# Designing a nanobody against an ABM domain

The starting design is a nanobody (VHH) of 118 residues, modelled against an ABM domain-containing protein from Actinomycetota. All structures and effects on binding described here are computed predictions, not measurements.

Target: MMATQVVRHFSSAVDPSDVDRVRRLFLEDVRPAFAGLPGCLGIELLINVTSNAGGLVDGMAMSRWESREAMDDALASRGVQEALVRITQFLRQEPVTRTFEVTA

Starting nanobody: EVQLQESGGGLVQAGGSLRLSCAASGSSISKYDMGWYRQAPGKQREVVAVILKDDTTLYVDSVKGRFTISRDNAKNTVYLQMNSLKPEDTAVYYCNVNRGFDTEASEWGKGTLVTVSS

A model of the two together, with the target as the first chain:
């Protein structure tokens, strides 16, 4: 069986003074909550290094999954929800999420 | 598609309590993780509390121990009991479906204003 892999982008922005704290929360809480889940191929925290607007630092959590179903199950899990509640307290923009199929 | 209506806000003194209600129609809330959110003047909307389909509850640190999210699937209603209110809790409160903090299909209602005076 070959399920189509998917990539999820979760984009937002934080105060510059919170960047280090957000990075630590990602490494200590977010990544571990994702890494043990079925079908999770990884998650990375990305920071925009070319341009930031409005006095905030733009960033994105990018995750890759064996299938759409695996991603949906993981996002509903208690561990991921707990980690997300902790990280989202620092977001200063409404998060934008998009999900992509890997086709090439 | 679920339609949501918030109510129960008002003016309350610091230390007081309020109970917010979120009445749903069009679909059963038992099918969804649900959340309460708030937006203070000049700030972005933030999550306050989440209740998962299995009734697990999650809270942001600033409200933990003071607020309680609950739901009554038979009445198709989600509640937020707010105790020991502080002026910092002043905001418009919204309920919505929580899809792992996914905003791709999120629509927001008018919310219900909570004002906490000192």
């Amino acid at each position: 069986m070959m399920a189509t892999q998917v990539v999820r982008h979760f984009s937002s922005a934080v105060d510059p003074s919170d960047v280090d704290r957000v990075r630590r929360l990602f490494l200590e809480d977010v990544r571990p909550a994702f890494a043990g889940l079925p079908g999770c191929l990884g998650i990375e925290l990305l920071i925009n290094v070319t341009s930031n607007a409005g006095g905030l630092v733009d960033g994105m959590a990018m995750s890759r999954w064996e299938s759409r179903e695996a991603m949906d199950d993981a996002l509903a899990s208690r561990g991921v929800q707990e980690a997300l509640v902790r990280i989202t307290q620092f977001l200063r923009q409404e998060p934008v999420t998009r999900t992509f199929e890997v086709t090439a | 598609e679920v339609q949501l209506q918030e109510s129960g806000g008002g003016l309350v003194q610091a230390g007081g309590s309020l109970r917010l209600s979120c009445a749903a129609s069009g679909s059963s809330i038992s099918k969804y993780d649900m959340g309460w959110y708030r937006q203070a003047p000049g700030k972005q909307r933030e999550v306050v509390a989440v209740i998962l389909k299995d009734d697990t509850t999650l809270y942001v640190d600033s409200v933990k121990g003071r607020f309680t999210i609950s739901r009554d699937n038979a009445k198709n209603t989600v509640y937020l009991q707010m105790n020991s209110l502080k002026p910092e809790d002043t905001a418009v409160y919204y309920c919505n479906v929580n899809r792992g903090f996914d905003t791709e299909a999120s629509e927001w209602g008018k919310g219900t204003l909570v004002t906490v005076s000192s």

Residues are numbered sequentially along each chain, without an antibody numbering scheme. CDR2 lies along a helical stretch of the target, with binder L52, T56 and L58 covering target R78, Q81, E82 and V85. Framework residues Q44, V60 and D61 meet target Q89, R92 and Q93. In CDR3, N98 hydrogen-bonds to target Q81, F101 rests against target L84, V85 and T88, and G100, D102 and T103 form hydrogen bonds to the target's strand residues R8 and T97.

Each trial edits the parent, meaning the best binder so far, and is compared with it.

## CDR2 along the target helix

Trial 1 combines L52R and E104Y. Binder L52 lies against target R78 and Q81, while E104 has no stable contact. In the presence of these edits, predicted binding appears greatly diminished. The model finds no reliable pose. An arginine beside target R78 could be repelled by the like charge, but the tyrosine may also contribute.

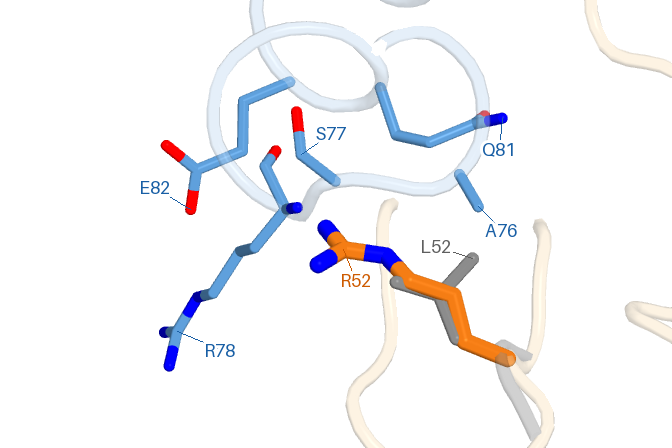
L52R on the parent's pose near target R78 and Q81, with the old side chain in gray, the new one in orange and target residues in blue. The close-ups each come from a single predicted structure, whose polar contacts are dashed; the description keeps to bonds found in a majority of the models.

Trial 2 makes L52F alone, replacing the same leucine beside target R78 and Q81. The variant roughly keeps its predicted affinity, and the parent stays. Phenylalanine touches the same residues, suggesting that the site accepts a ring without rewarding it. Elsewhere, binder Q44 gains a hydrogen bond to the backbone of target L91, and D102 loses its bond to target T97.

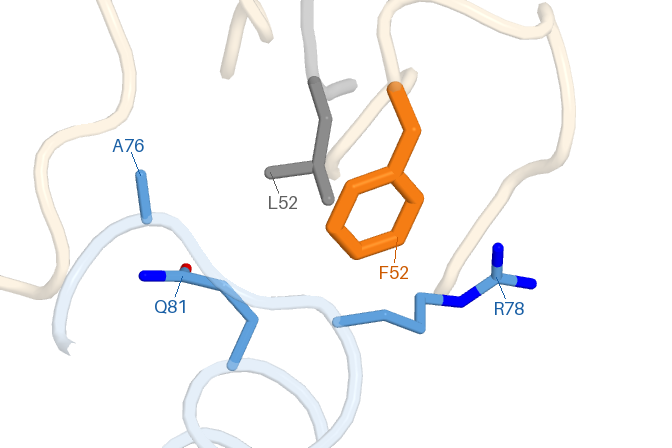
L52F with target A76, R78 and Q81.

Trial 3 pairs L58I with E104N. Binder L58 covers target Q81, E82 and V85, and E104 has no regular partner. The predicted effect on binding is favorable, and both edits are carried forward. I58 keeps the same neighbors and N104 still lacks a partner, so the contacts do not explain the gain. Either the altered branching or the removal of a negative charge could matter.

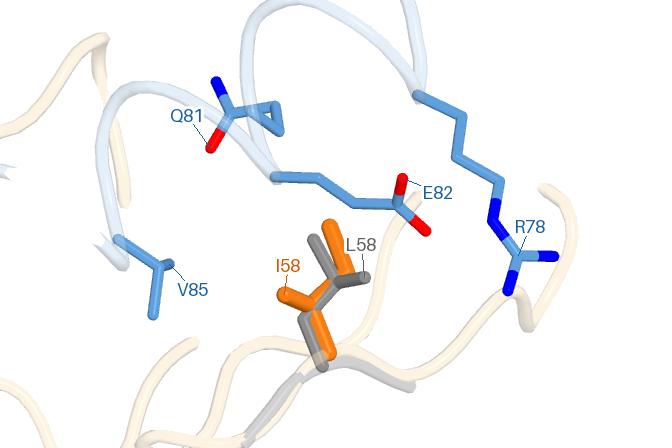
L58I with target R78, Q81, E82 and V85.

## CDR2 and CDR3 across the helix and strands

Trial 4 makes V50Q and D102Y. Binder V50 only grazes target Q81, whereas D102 hydrogen-bonds to target T97. Applied to the parent, the pair strongly disfavors predicted binding. No dependable pose emerges. Tyrosine may be too bulky to preserve the aspartate's bond, and the longer glutamine may crowd the helix.

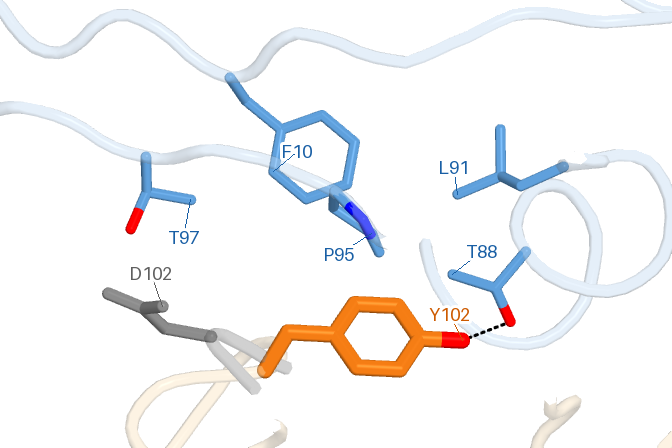
D102Y with target F10, T88, L91, P95 and T97.

Trial 5 introduces I58Q and T103K. Binder I58 sits on target Q81, E82 and V85, and T103 lightly brushes target E94 and P95. Following these edits, predicted binding is sharply reduced, and the complex cannot be placed with confidence. Glutamine may cover target V85 poorly, or a long lysine may disturb CDR3. The trial cannot separate these possibilities.

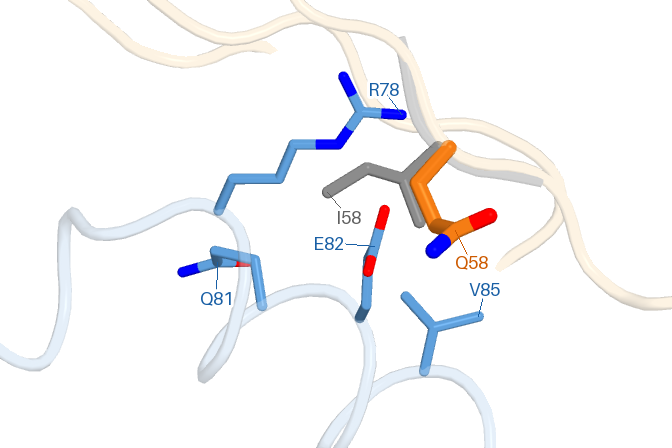
I58Q on the parent's pose, with target R78, Q81, E82 and V85.

Trial 6 combines I58L, at the same helix contact, with F101V, replacing the ring that rests on target L84, V85 and T88. With both present, predicted binding appears much diminished, and the pose is uncertain. Since the starting design docks with leucine at position 58, suspicion falls mainly on valine, which is probably too short to fill the ring's place.

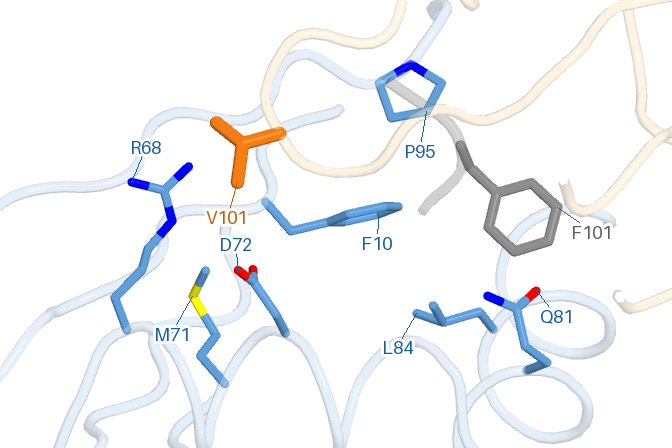
F101V on the parent's pose, with target residues including F10, Q81, L84 and P95.

Trial 7 makes Y59S and D102Y. Binder Y59 scarcely reaches target V85, and D102 bonds to target T97. This variant loses much of its predicted affinity and has no convincing pose. D102Y now features in two large losses, which makes it a likely cause, although neither trial isolates it.

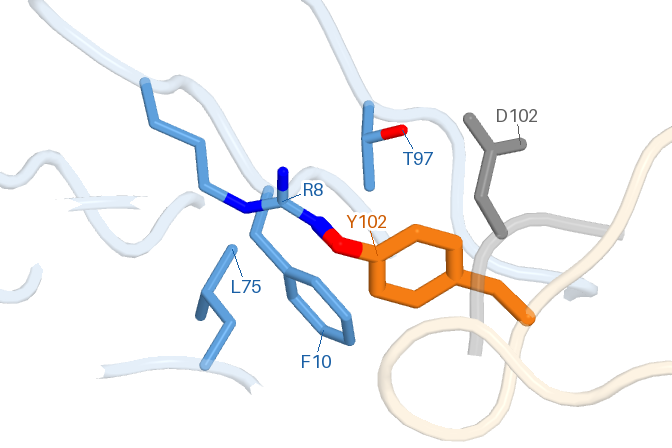
D102Y with target R8, F10, L75 and T97.

Trial 8 pairs T56F with N104S. Binder T56 touches target R78, and N104 has no persistent contact. The predicted effect is about neutral, so the parent is retained. F56 reaches target E82 as well as R78, S104 grazes target T97, and binder D54 gains a salt bridge to target R78. Extra contacts need not help, perhaps because exposed charged groups already interact well with water.

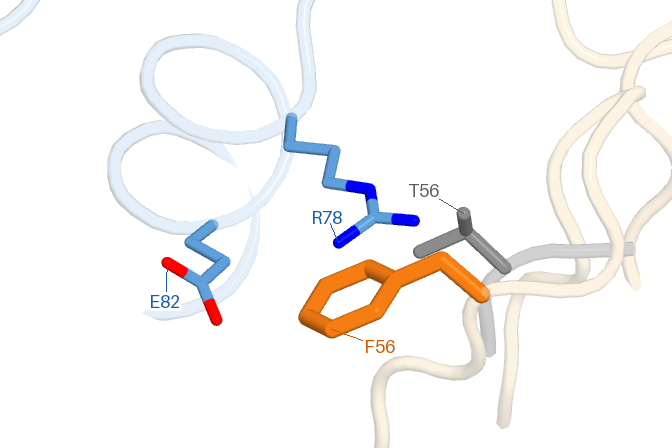
T56F with target R78 and E82.

## CDR1 facing the helix

Trial 9 makes D33N, at a binder position with no consistent target contact. Applied to the parent, D33N strongly favors predicted binding, and it is carried forward. N33 forms a hydrogen bond to the backbone of target A76. The likely explanation is that asparagine's amide can donate a hydrogen bond to a backbone carbonyl, which a charged aspartate cannot do. The edit also removes a charge that may be costly to bury, while barely changing the side chain's size.

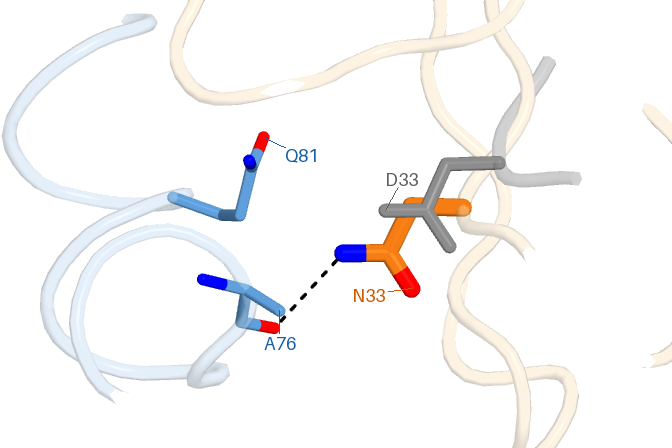
D33N with target A76 and Q81.

## The surface around target Q81, L84 and V85

Trial 10 combines F101Y and T103E. Binder F101 contacts target L84, V85 and T88, while T103 now lies against target E94 and bonds to the backbone of target P95. Following the edits, predicted binding is greatly reduced. Y101 has no stable contact, and E103 forms a salt bridge with target R68 while sitting near the like-charged target D72. These new neighbors suggest a shifted pose, in which the salt bridge does not make up for the lost packing. Either edit could drive the shift.

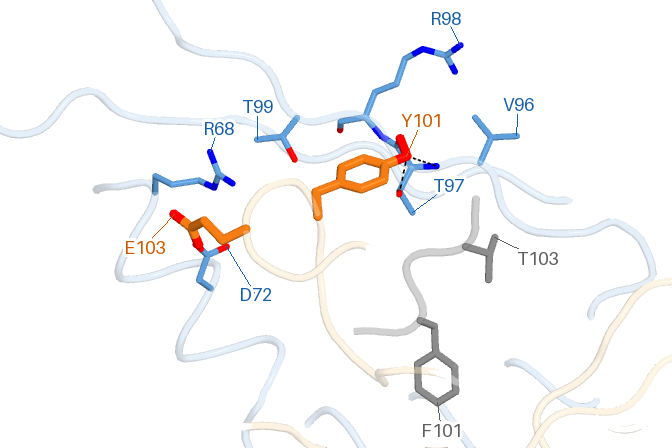
F101Y and T103E, with the parent laid onto the new pose, among target residues including R68, D72 and T97.

Trial 11 makes V50T. Binder V50 is in marginal contact with target Q81 and V85. With threonine present, predicted binding appears diminished, and the edit is dropped. T50 grazes only target Q81, although binder N104 gains a bond to the backbone of target T97. Threonine has nearly valine's shape, so the likely cost is a hydroxyl in a spot that suits a methyl group.

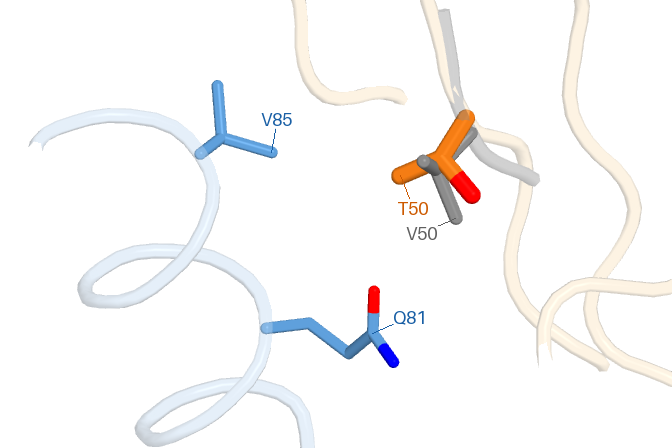
V50T with target Q81 and V85.

Trial 12 makes F101I, replacing the ring against target L84, V85 and T88. The variant loses predicted affinity. Isoleucine touches the same residues, but the bonds from binder G100 to target R8 and from D102 to target T97 disappear. D102 now simply rests on that threonine, and binder N104 bonds to its side chain and backbone. The inference is that phenylalanine's shape also helps position the surrounding loop.

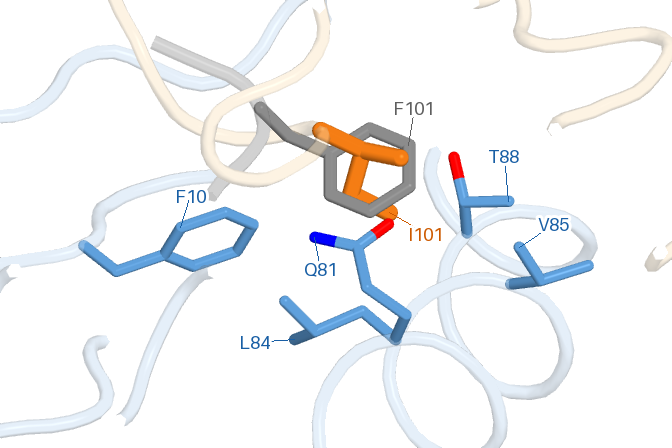
F101I with target F10, Q81, L84, V85 and T88.

Trial 13 pairs L52W with G100S. Binder L52 lies on target R78 and Q81, and the backbone of G100 bonds to target R8. The predicted effect is strongly detrimental, leaving no trustworthy pose. Tryptophan may exceed the space that accommodates phenylalanine. Alternatively, the loop may need glycine's small size or its freedom to adopt unusual backbone angles.

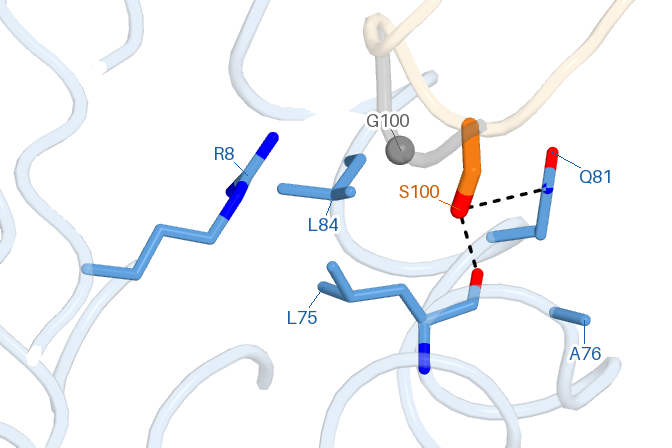
G100S with target R8, L75, A76, Q81 and L84.

Trial 14 makes F101W, again at the contact with target L84, V85 and T88. Applied to the parent, it strongly disfavors predicted binding. W101 touches target F10 and L84 but gives up V85 and T88, while binder N104 bonds to the backbone of target T97. The larger ring apparently cannot sit as phenylalanine does. Together with F101I, this suggests that the site selects for shape as well as hydrophobicity.

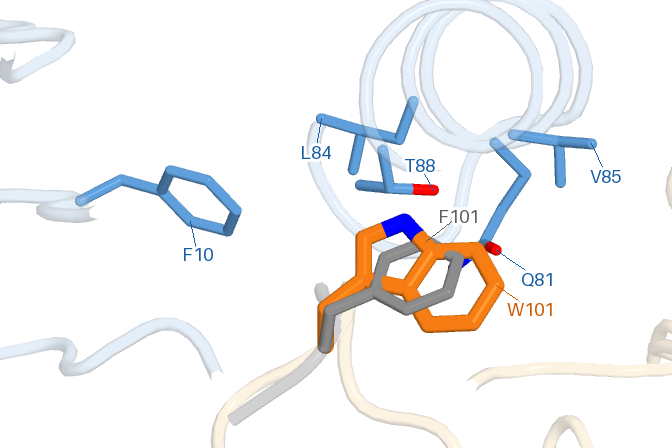
F101W with target F10, Q81, L84, V85 and T88.

## CDR3 and its neighbors on the helix

Trial 15 introduces N98E and S106T. Binder N98 hydrogen-bonds to target Q81, and S106 has no lasting contact. Following these edits, predicted binding is enhanced, and both enter the parent. E98 lies against target Q81 without the hydrogen bond, T106 has no stable partner, and binder N104 bonds to the backbone of target T97. That last bond also appears in variants that fare worse, so the contacts leave the gain largely unexplained. Neither edit can be credited alone.

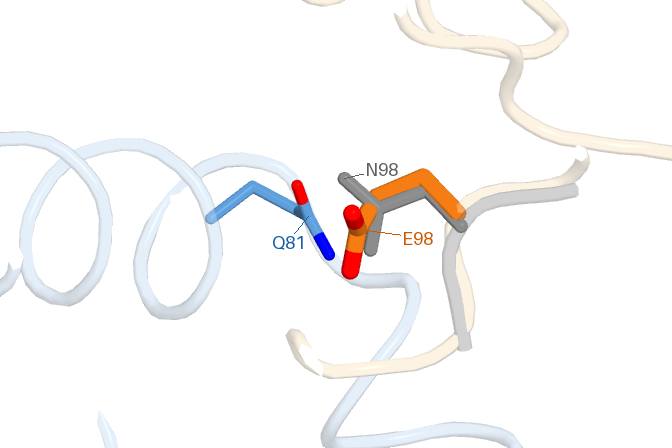
N98E with target Q81.

Trial 16 makes F101H, changing the ring that meets target L84, V85 and T88. In its presence, predicted binding appears greatly diminished. H101 moves against target D72 and L75, and its backbone bonds to target R8 and T97. Binder V47 now touches target V85, while D102 forms a salt bridge with target R8 and contacts target R98. Meanwhile, binder N33, Q44 and D61 lose their bonds to target A76, L91 and Q89, respectively. The smaller, polar ring probably holds the hydrophobic patch poorly, allowing the interface to rearrange.

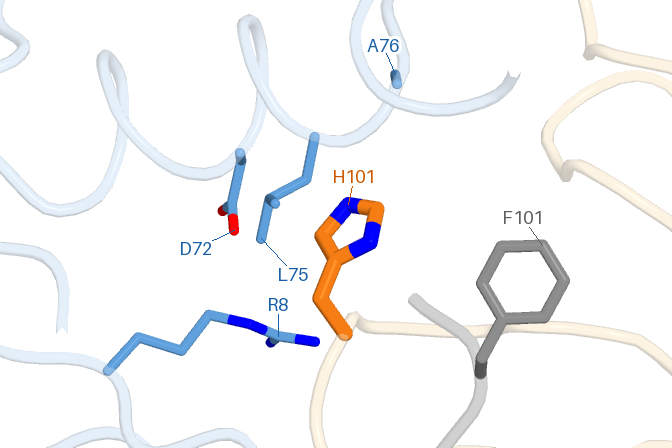
F101H, with the parent laid onto the new pose, near target R8, D72, L75 and A76.

Trial 17 restores two starting residues through I58L and E98N. Binder I58 covers target Q81, E82 and V85, and E98 rests on target Q81. The variant loses predicted affinity, so the parent stands. L58 keeps the same neighbors and N98 regains its hydrogen bond, so the contacts offer no clear reason. The result agrees with trials 3 and 15 in supporting I58, E98 or both.

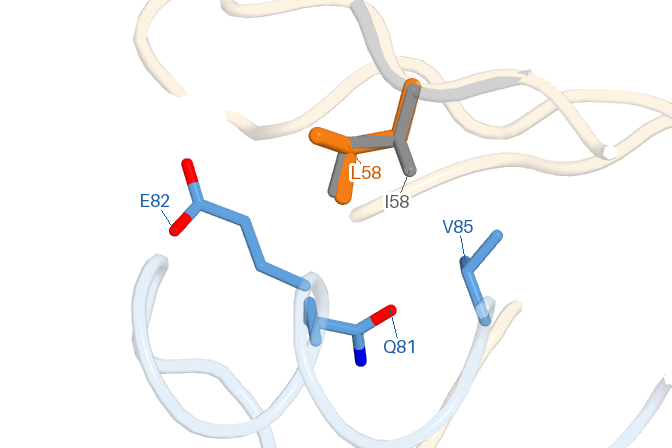
I58L with target Q81, E82 and V85.

## The interface as a whole

The best design comes from trial 15 and carries D33N, L58I, N98E, E104N and S106T. It is predicted to bind far better than the start, with a confidently modelled interface.

Final nanobody: EVQLQESGGGLVQAGGSLRLSCAASGSSISKYNMGWYRQAPGKQREVVAVILKDDTTIYVDSVKGRFTISRDNAKNTVYLQMNSLKPEDTAVYYCNVERGFDTNATEWGKGTLVTVSS

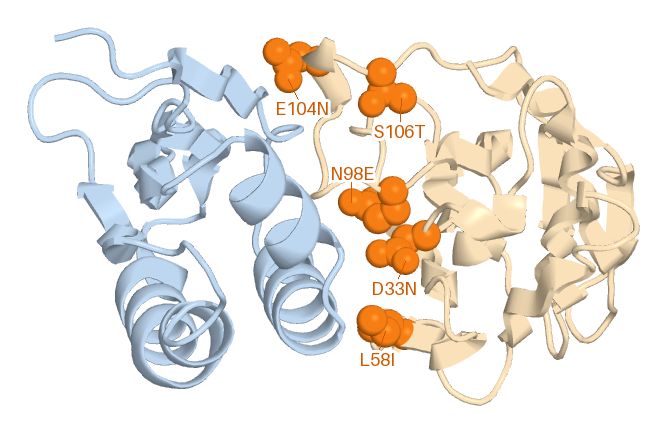
The final complex, with the target in pale blue, the binder in pale orange and side chains that differ from the start as orange spheres.

Along the target helix, the predictions favor a neutral hydrogen-bond donor at binder position 33, facing the backbone of target A76, and phenylalanine at 101, against target L84, V85 and T88. These preferences rest on single edits, as does that for valine over threonine at 50. Leucine or phenylalanine suits position 52, beside target R78 and Q81. I58 and E98 also lie against target Q81 in the best design, though their support comes only from paired edits.

At the target's strands and adjoining loop, the favored design uses glycine and short polar side chains. Binder G100 bonds to target R8, D102 and N104 to target T97, and T103 to the backbone of target P95. The framework completes the site, with binder Q44 bonding to the backbones of target L91 and Q93, R45 forming a salt bridge with target E94, and V60 and D61 meeting target Q89.

The predictions argue against aspartate at binder position 33 and against every replacement tried for F101, most directly isoleucine, tryptophan and histidine. More tentatively, they discourage arginine or tryptophan at 52, tyrosine at 102 and long charged side chains at 103. Overall, they favor close fit and well-matched polar groups over added bulk or extra salt bridges.